User: The target is large ribosomal subunit protein bL21 from Campylobacter jejuni: MYAIIKHSGKQYKVSVGDELKLDHFEAESKASIEVSEVLAINDKELKVGAPFVAGAKVVLEVINHGKDKKVVIYKKRRRKDSKLKRGFRRQFTRVVVKDIKA

My starting design is a 71-residue minibinder: GGPPPGPLSEEERELIRKMIEVARELARQGEREYVEDYFEIVLDMADSEELRREYLRLRERLLEEVERARQ

In silico complex, binder last:
């Protein structure tokens, strides 16, 4: 059983028990987050929304927050000696999938 | 190294087929953002450059349909 959810303009294929890094949002550890923007669910049968599956929800629990390792993207690599991009770290909120309700 | 065609399960193939089917309907309705949302998922599942190029070509065709539907 899995679901595909949309959160902050990004899509995630998730199953119960999965941990994922979402774009950062304000929440305390152990907060319960309910996602209703569910693009697809595959339980006993595959349901794909147009664009969202009506009545479907995915329950997430916040684990913690953090920053990814720095990412050097193409716009700054042409100089190699540029020091402007050393701290480019995307913030995230780590969550675990607790339940998928179809 | 495992097989180069990618580890798409039958379940994943069915998901891709269904998502593309829905994306065609969304394109006919002029829903550009949702067509793009669906193809982000489809492209992420592509395990080969050949399959990825095929999905990119299909995406471009559907975005052309979006433009036609908006007229």
């Amino acid at each position: 059983m899995y679901a595909i959810i949309k959160h902050s303009g990004k899509q995630y294929k998730v199953s119960v028990g999965d941990e994922l890094k979402l774009d950062h949002f304000e929440a305390e550890s152990k907060a319960s987050i309910e996602v209703s923007e569910v693009l697809a669910i595959n339980d006993k049968e595959l349901k794909v929304g147009a664009p969202f599956v009506a009545g479907a929800k995915v329950v997430l629990e916040v684990i913690n927050h953090g920053k990814d390792k720095k990412v050097v993207i193409y716009k700054k690599r042409r100089r190699k000696d540029s020091k402007l991009k050393r701290g480019f770290r995307r913030q995230f909120t780590r969550v675990v999938v607790k339940d998928i309700k179809a | 190294g495992g097989p180069p065609p990618g580890p798409l399960s039958e379940e994943e193939r069915e998901l891709i087929r269904k998502m593309i089917e829905v994306a065609r309907e969304l394109a006919r309705q002029g829903e550009r953002e949702y067509v793009e949302d669906y193809f982000e998922i489809v492209l992420d599942m592509a395990d080969s450059e050949e399959l990825r190029r095929e999905y990119l070509r299909l995406r471009e065709r559907l975005l052309e349909e979006v433009e036609r539907a908006r007229q």

Where does it sit?

Model: All structures and outcomes here are computed predictions, with no binding measurements behind them. Binder helix 1 lies against target strand residues I4, L46 and V48 and loop residue A50. Helix 2 reaches target P51 and F52 in that loop, plus the polar strand residues K6 and Q11. Each mutant is compared with the parent, meaning the best design so far.

User: What happens to binding if we swap in D37W and I41Q?

Model: It is predicted to get much weaker. Binder D37 forms a salt bridge with target K6 and a hydrogen bond to target Q11, while binder I41 rests on target I4 and Q11. The mutant cannot be placed reliably; losing either the charge or the nonpolar contact could be responsible.

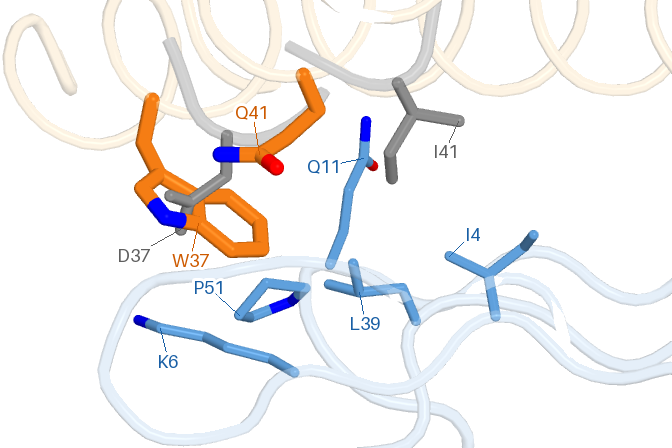
D37W and I41Q near target I4, K6 and Q11, with old side chains gray, new ones orange and target residues blue. These views use one predicted model apiece and draw its polar contacts as dashes; the discussion ignores those that don't recur across predictions.

User: I'm worried E11L with V22N might wreck binding. Should I be?

Model: Yes, binding is predicted to worsen. Binder E11 only grazes target N42, whereas V22 sits against target V48 and A50. Polar asparagine may suit that nonpolar patch poorly, but the mutant has no dependable pose and neither swap is isolated.

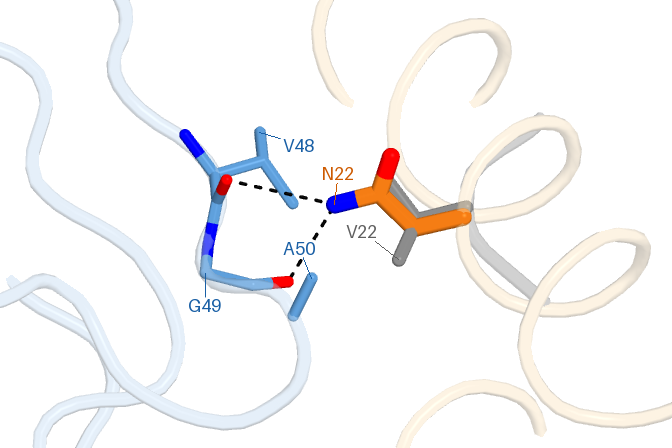
V22N beside target V48, G49 and A50.

User: Could K18Y with Y38M give the binder a tighter hold?

Model: No, a far looser hold is predicted. Binder K18 lies across target L46 and V48. Binder Y38 contacts target V48 and P51 and hydrogen-bonds to the target backbone at G49 and P51. Methionine cannot donate such bonds, which may matter, though the mutant's placement is uncertain.

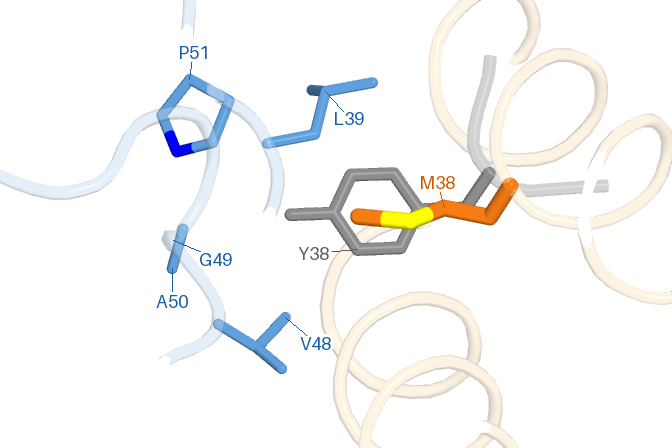
Y38M beside target V48, G49 and P51.

User: What happens if we go with E33M and D37G?

Model: Predicted binding gets much weaker, leaving no trustworthy pose. Both original acids form salt bridges with target K6, and neither replacement can. Glycine may also destabilize helix 2.

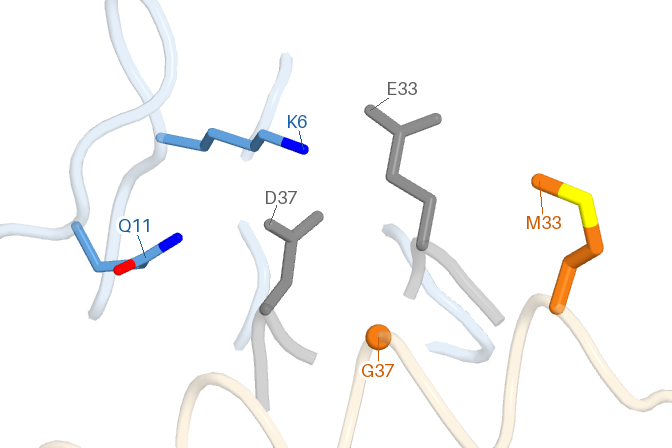
E33M and D37G near target K6 and Q11.

User: Should I worry that V22A might wreck binding?

Model: No, it is predicted to enhance it greatly. Valine presses against target V48 and A50, while alanine only brushes that stretch, and binder L26 gains contact with target A50 and P51. The smaller side chain plausibly lets helix 1 settle against the loop. This mutant becomes the parent.

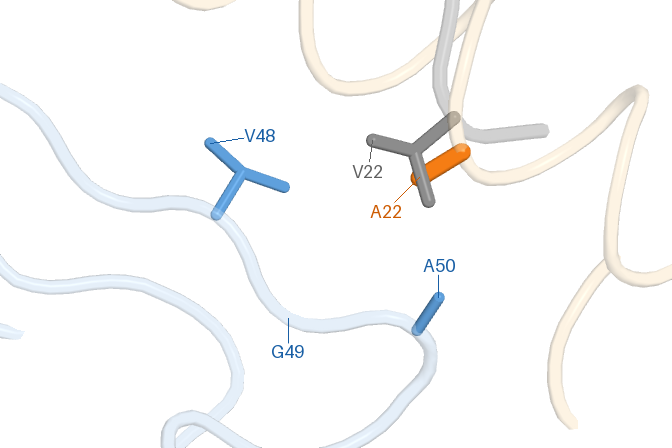
V22A facing target V48, G49 and A50.

User: Could E31R with Y38H tighten the hold?

Model: Yes, the modelled hold is tighter. Binder E31, in a loop, has no lasting target contact, and arginine just reaches target P51. Histidine keeps tyrosine's contacts with target L39 and P51 and its hydrogen bond to the G49 backbone, but gives up target V48 and the bond to P51. These contacts don't clearly explain the gain. Both swaps carry forward.

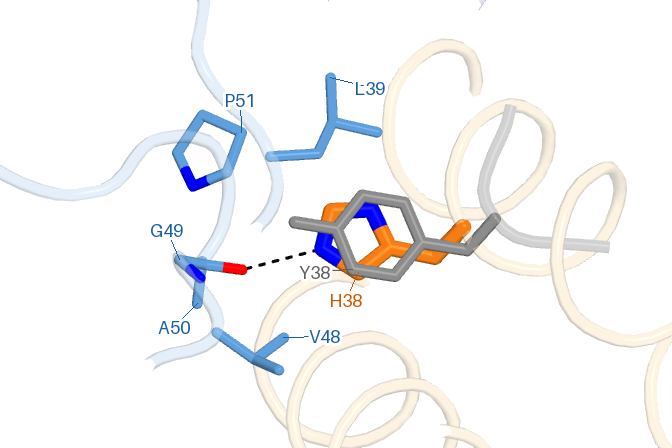
Y38H among target L39, G49 and P51.

User: What do L26F and R31K do to binding?

Model: It gets much weaker in the prediction. Phenylalanine touches target A50 and P51 as leucine does, while lysine loses arginine's faint contact with P51. Binder A22, Y34 and H38 lose their packing against target A50, F52 and L39, respectively. The bulkier ring may wedge the surfaces apart, though R31K could contribute.

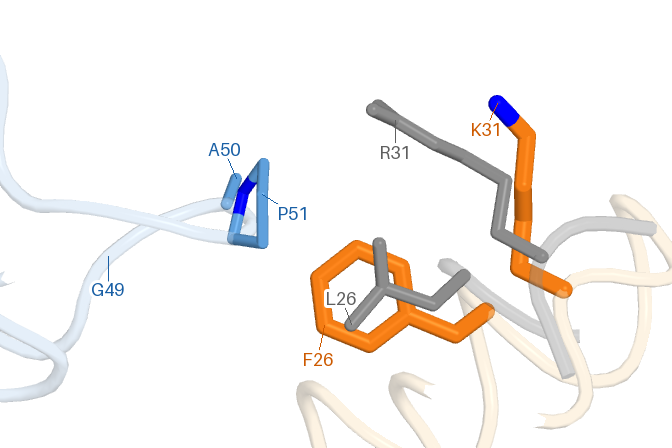
L26F and R31K near target A50 and P51.

User: I'm worried about Y34S with D37N. Should I be?

Model: Yes, binding is expected to worsen. Binder Y34 covers target P51 and F52, whereas serine hardly reaches P51. Asparagine stays against target K6 but lacks aspartate's salt bridge and its bond to target Q11. Binder I41 also replaces H38 against target L39. Either swap could be costly.

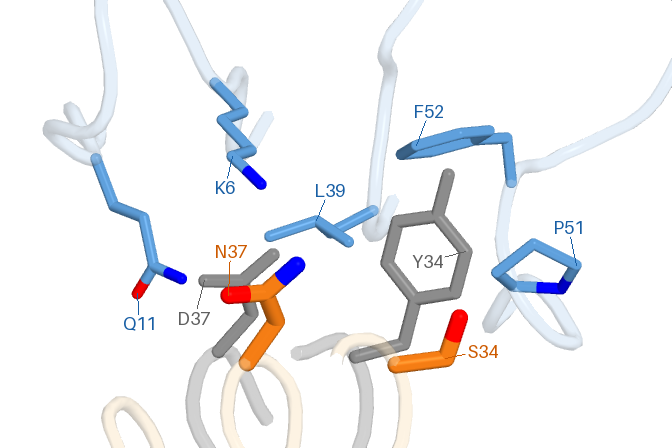
Y34S and D37N with target K6, Q11, P51 and F52.

User: Could E33W with D37Y give a firmer grip?

Model: No, the predicted grip is far looser. Tryptophan finds no stable target contact, and tyrosine leans on target K6 without bonding to Q11. Both salt bridges disappear, and binder H38 leaves target L39. Aromatic bulk seems a poor substitute for charge here.

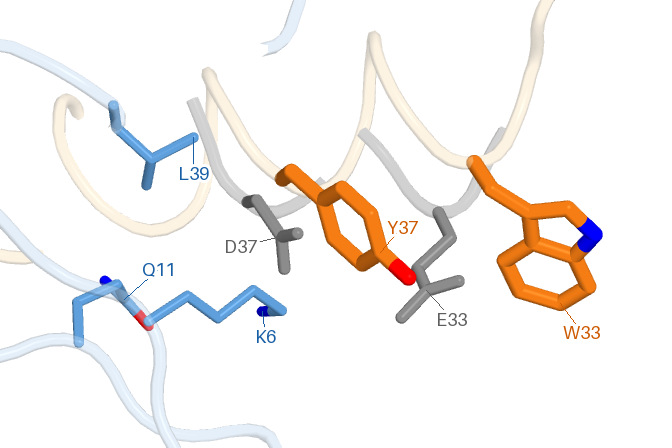
E33W and D37Y near target K6, Q11 and L39.

User: What happens with E11P and D37F?

Model: Computed binding gets much weaker. In this parent, binder E11 hydrogen-bonds to target N42, a contact proline loses. Phenylalanine still touches target K6, but both salt bridges and the bond to target Q11 go, as does binder H38's contact with target L39. The lost polar pairings probably matter.

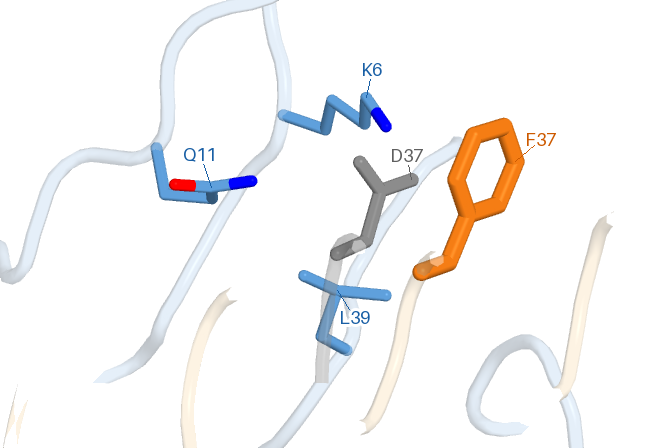
D37F beside target K6, Q11 and L39.

User: Should I fear for binding with L26R and D37P?

Model: Yes, it is predicted to worsen sharply, and no reliable pose emerges. Arginine puts a charge where leucine meets nonpolar target A50 and P51. Proline removes the acid serving target K6 and Q11 and may distort helix 2.

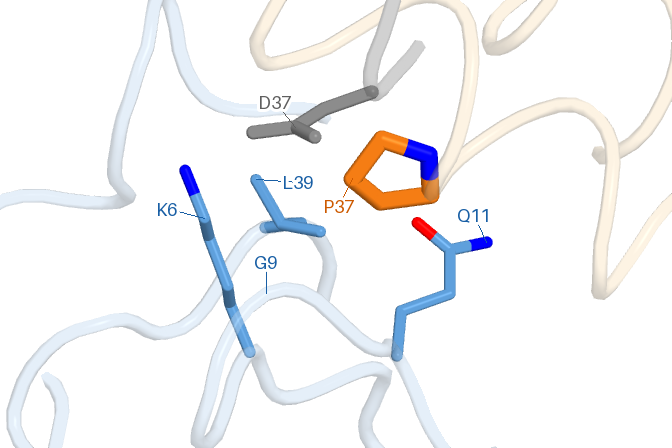
D37P near target K6, G9 and Q11.

User: Could L15W give a tighter hold?

Model: No, a much looser one is predicted. Leucine sits on target I4 and L46; tryptophan keeps L46 but trades I4 for target Y2, A40 and N42. Binder E14 and H38 lose target L46 and L39, respectively, and binder D37's hydrogen bond to target Q11 switches to a backbone one. The large ring apparently disturbs the wider fit.

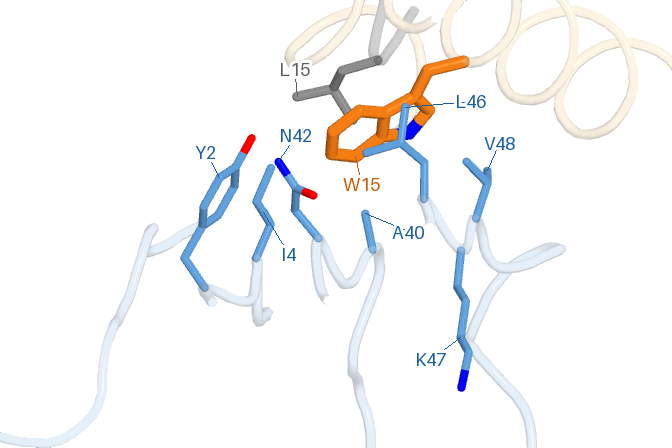
L15W among target Y2, I4, A40, N42 and L46.

User: What happens to binding if we go with E40R?

Model: Nothing really; the prediction is roughly unchanged. Glutamate skims target Q11, and arginine hydrogen-bonds to it. That bond may do little more than replace bonds to water. The parent stays.

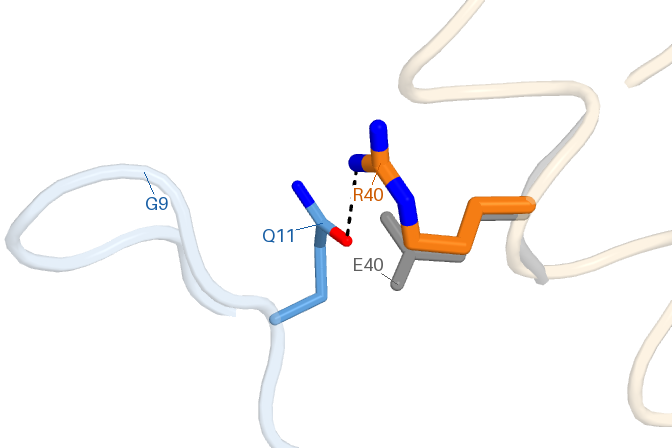
E40R beside target G9 and Q11.

User: I'm worried Y34H might hurt binding. Should I be?

Model: No, it seems to leave predicted binding alone. Histidine lies against target P51 and F52 just as tyrosine does, suggesting that either flat ring serves. The parent keeps Y34.

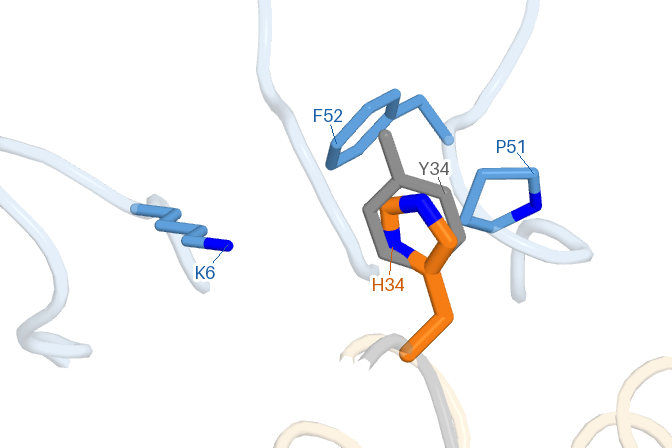
Y34H beside target P51 and F52.

User: Could L15V with E40K strengthen the hold?

Model: No, the modelled hold is looser. Valine keeps target L46 but loses I4, while lysine makes fuller contact with target Q11 than glutamate does. Binder D37's bond to target Q11 becomes a backbone one, and binder I41 takes over target L39 from H38. Valine may be too short, although the pair leaves the cause open.

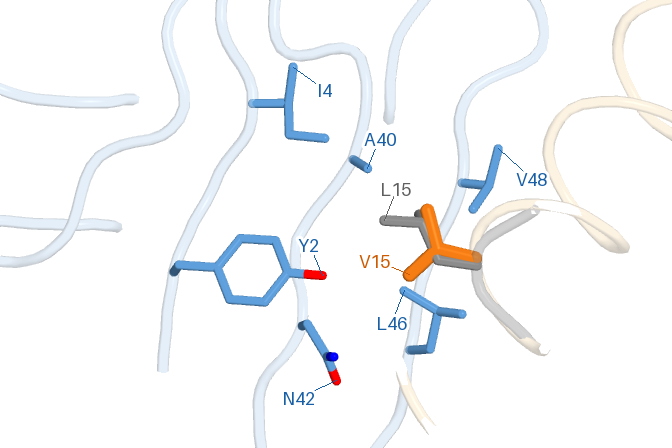
L15V near target I4 and L46.

User: What happens if we choose E25L and I41V?

Model: Predicted binding improves. Neither residue at binder position 25 steadily touches the target, and valine keeps isoleucine's contacts with target I4 and Q11. Binder M19 gains contact with target L39. A smaller residue at 41 might allow closer seating, or leucine might stabilize helix 1. Both swaps join the parent.

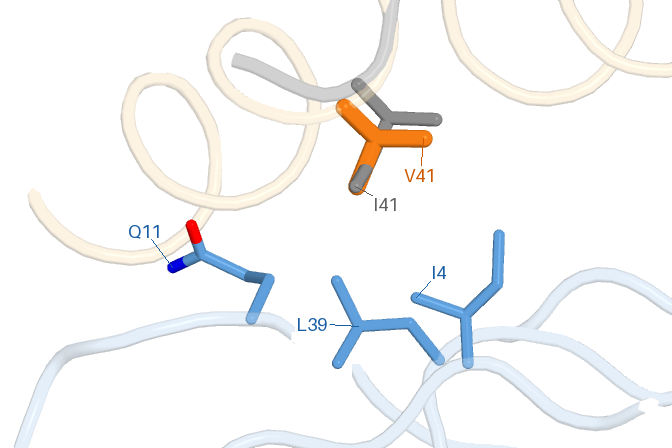
I41V with target I4, Q11 and L39.

User: Should I worry about E11W with L15Y?

Model: Yes, binding is predicted to worsen greatly. Tryptophan rests on target N42 without glutamate's hydrogen bond. Binder L15 contacts target Y2, I4 and L46 in this parent, whereas tyrosine meets target A40, L46 and V48. Binder E14 loses target L46, and binder M19 and H38 lose target L39. As with L15W, excess bulk is a plausible cause.

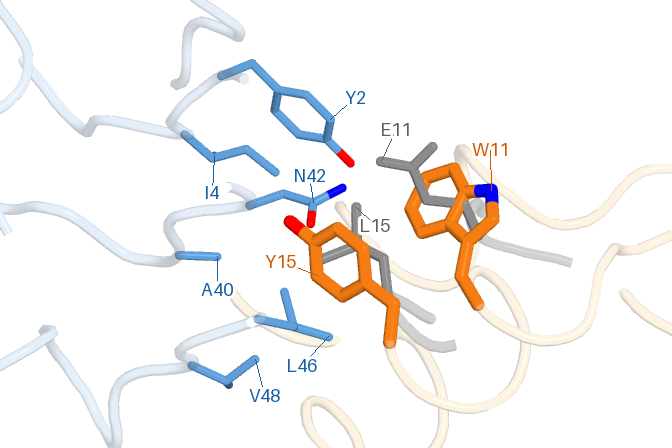
E11W and L15Y near target I4, A40, N42 and L46.

User: Could K18Q with E21A tighten the hold?

Model: No, the predicted hold stays similar. Glutamine lies on target L46 and V48 as lysine does, so the charge seems dispensable. Binder position 21 has no persistent contact either way, and binder E14 loses target L46. The parent stays.

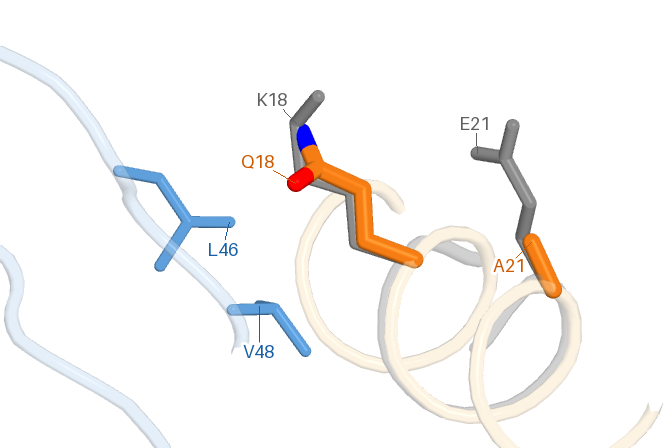
K18Q and E21A with target L46 and V48.

User: Which design comes out best overall?

Model: The one carrying V22A, E25L, E31R, Y38H and I41V: GGPPPGPLSEEERELIRKMIEAARLLARQGRREYVEDHFEVVLDMADSEELRREYLRLRERLLEEVERARQ

It is predicted to bind far better than the start, with a confidently modelled interface.

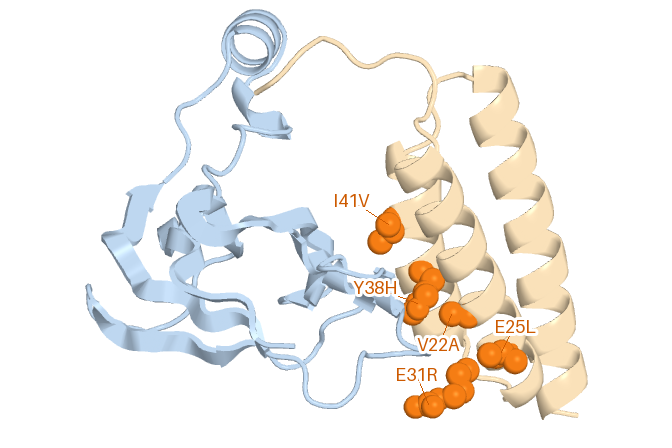
The final complex, with the target pale blue, the binder pale orange and side chains that differ from the start as orange spheres.

User: What does this target want from a binder?

Model: The predictions favor acids at binder positions 33 and 37 facing target K6, with D37 also bonding to target Q11. Every mutant replacing D37 fares worse, though each carries a second swap. Along the target's G49 to F52 loop, they favor small alanine at binder position 22, leucine at 26, a ring such as tyrosine or histidine at 34, and a hydrogen-bond donor such as histidine at 38.

Against the target's strands, they favor leucine at binder position 15, spanning target I4 and L46, and a compact nonpolar residue at 41. Binder M19 adds contact with target L39, and binder E11 bonds to target N42, while binder positions 18 and 40 appear to tolerate other long polar side chains. The changes to avoid are large aromatics at 15 or 26, shortening 15 until it misses target I4, and removing the charge that pairs with target K6.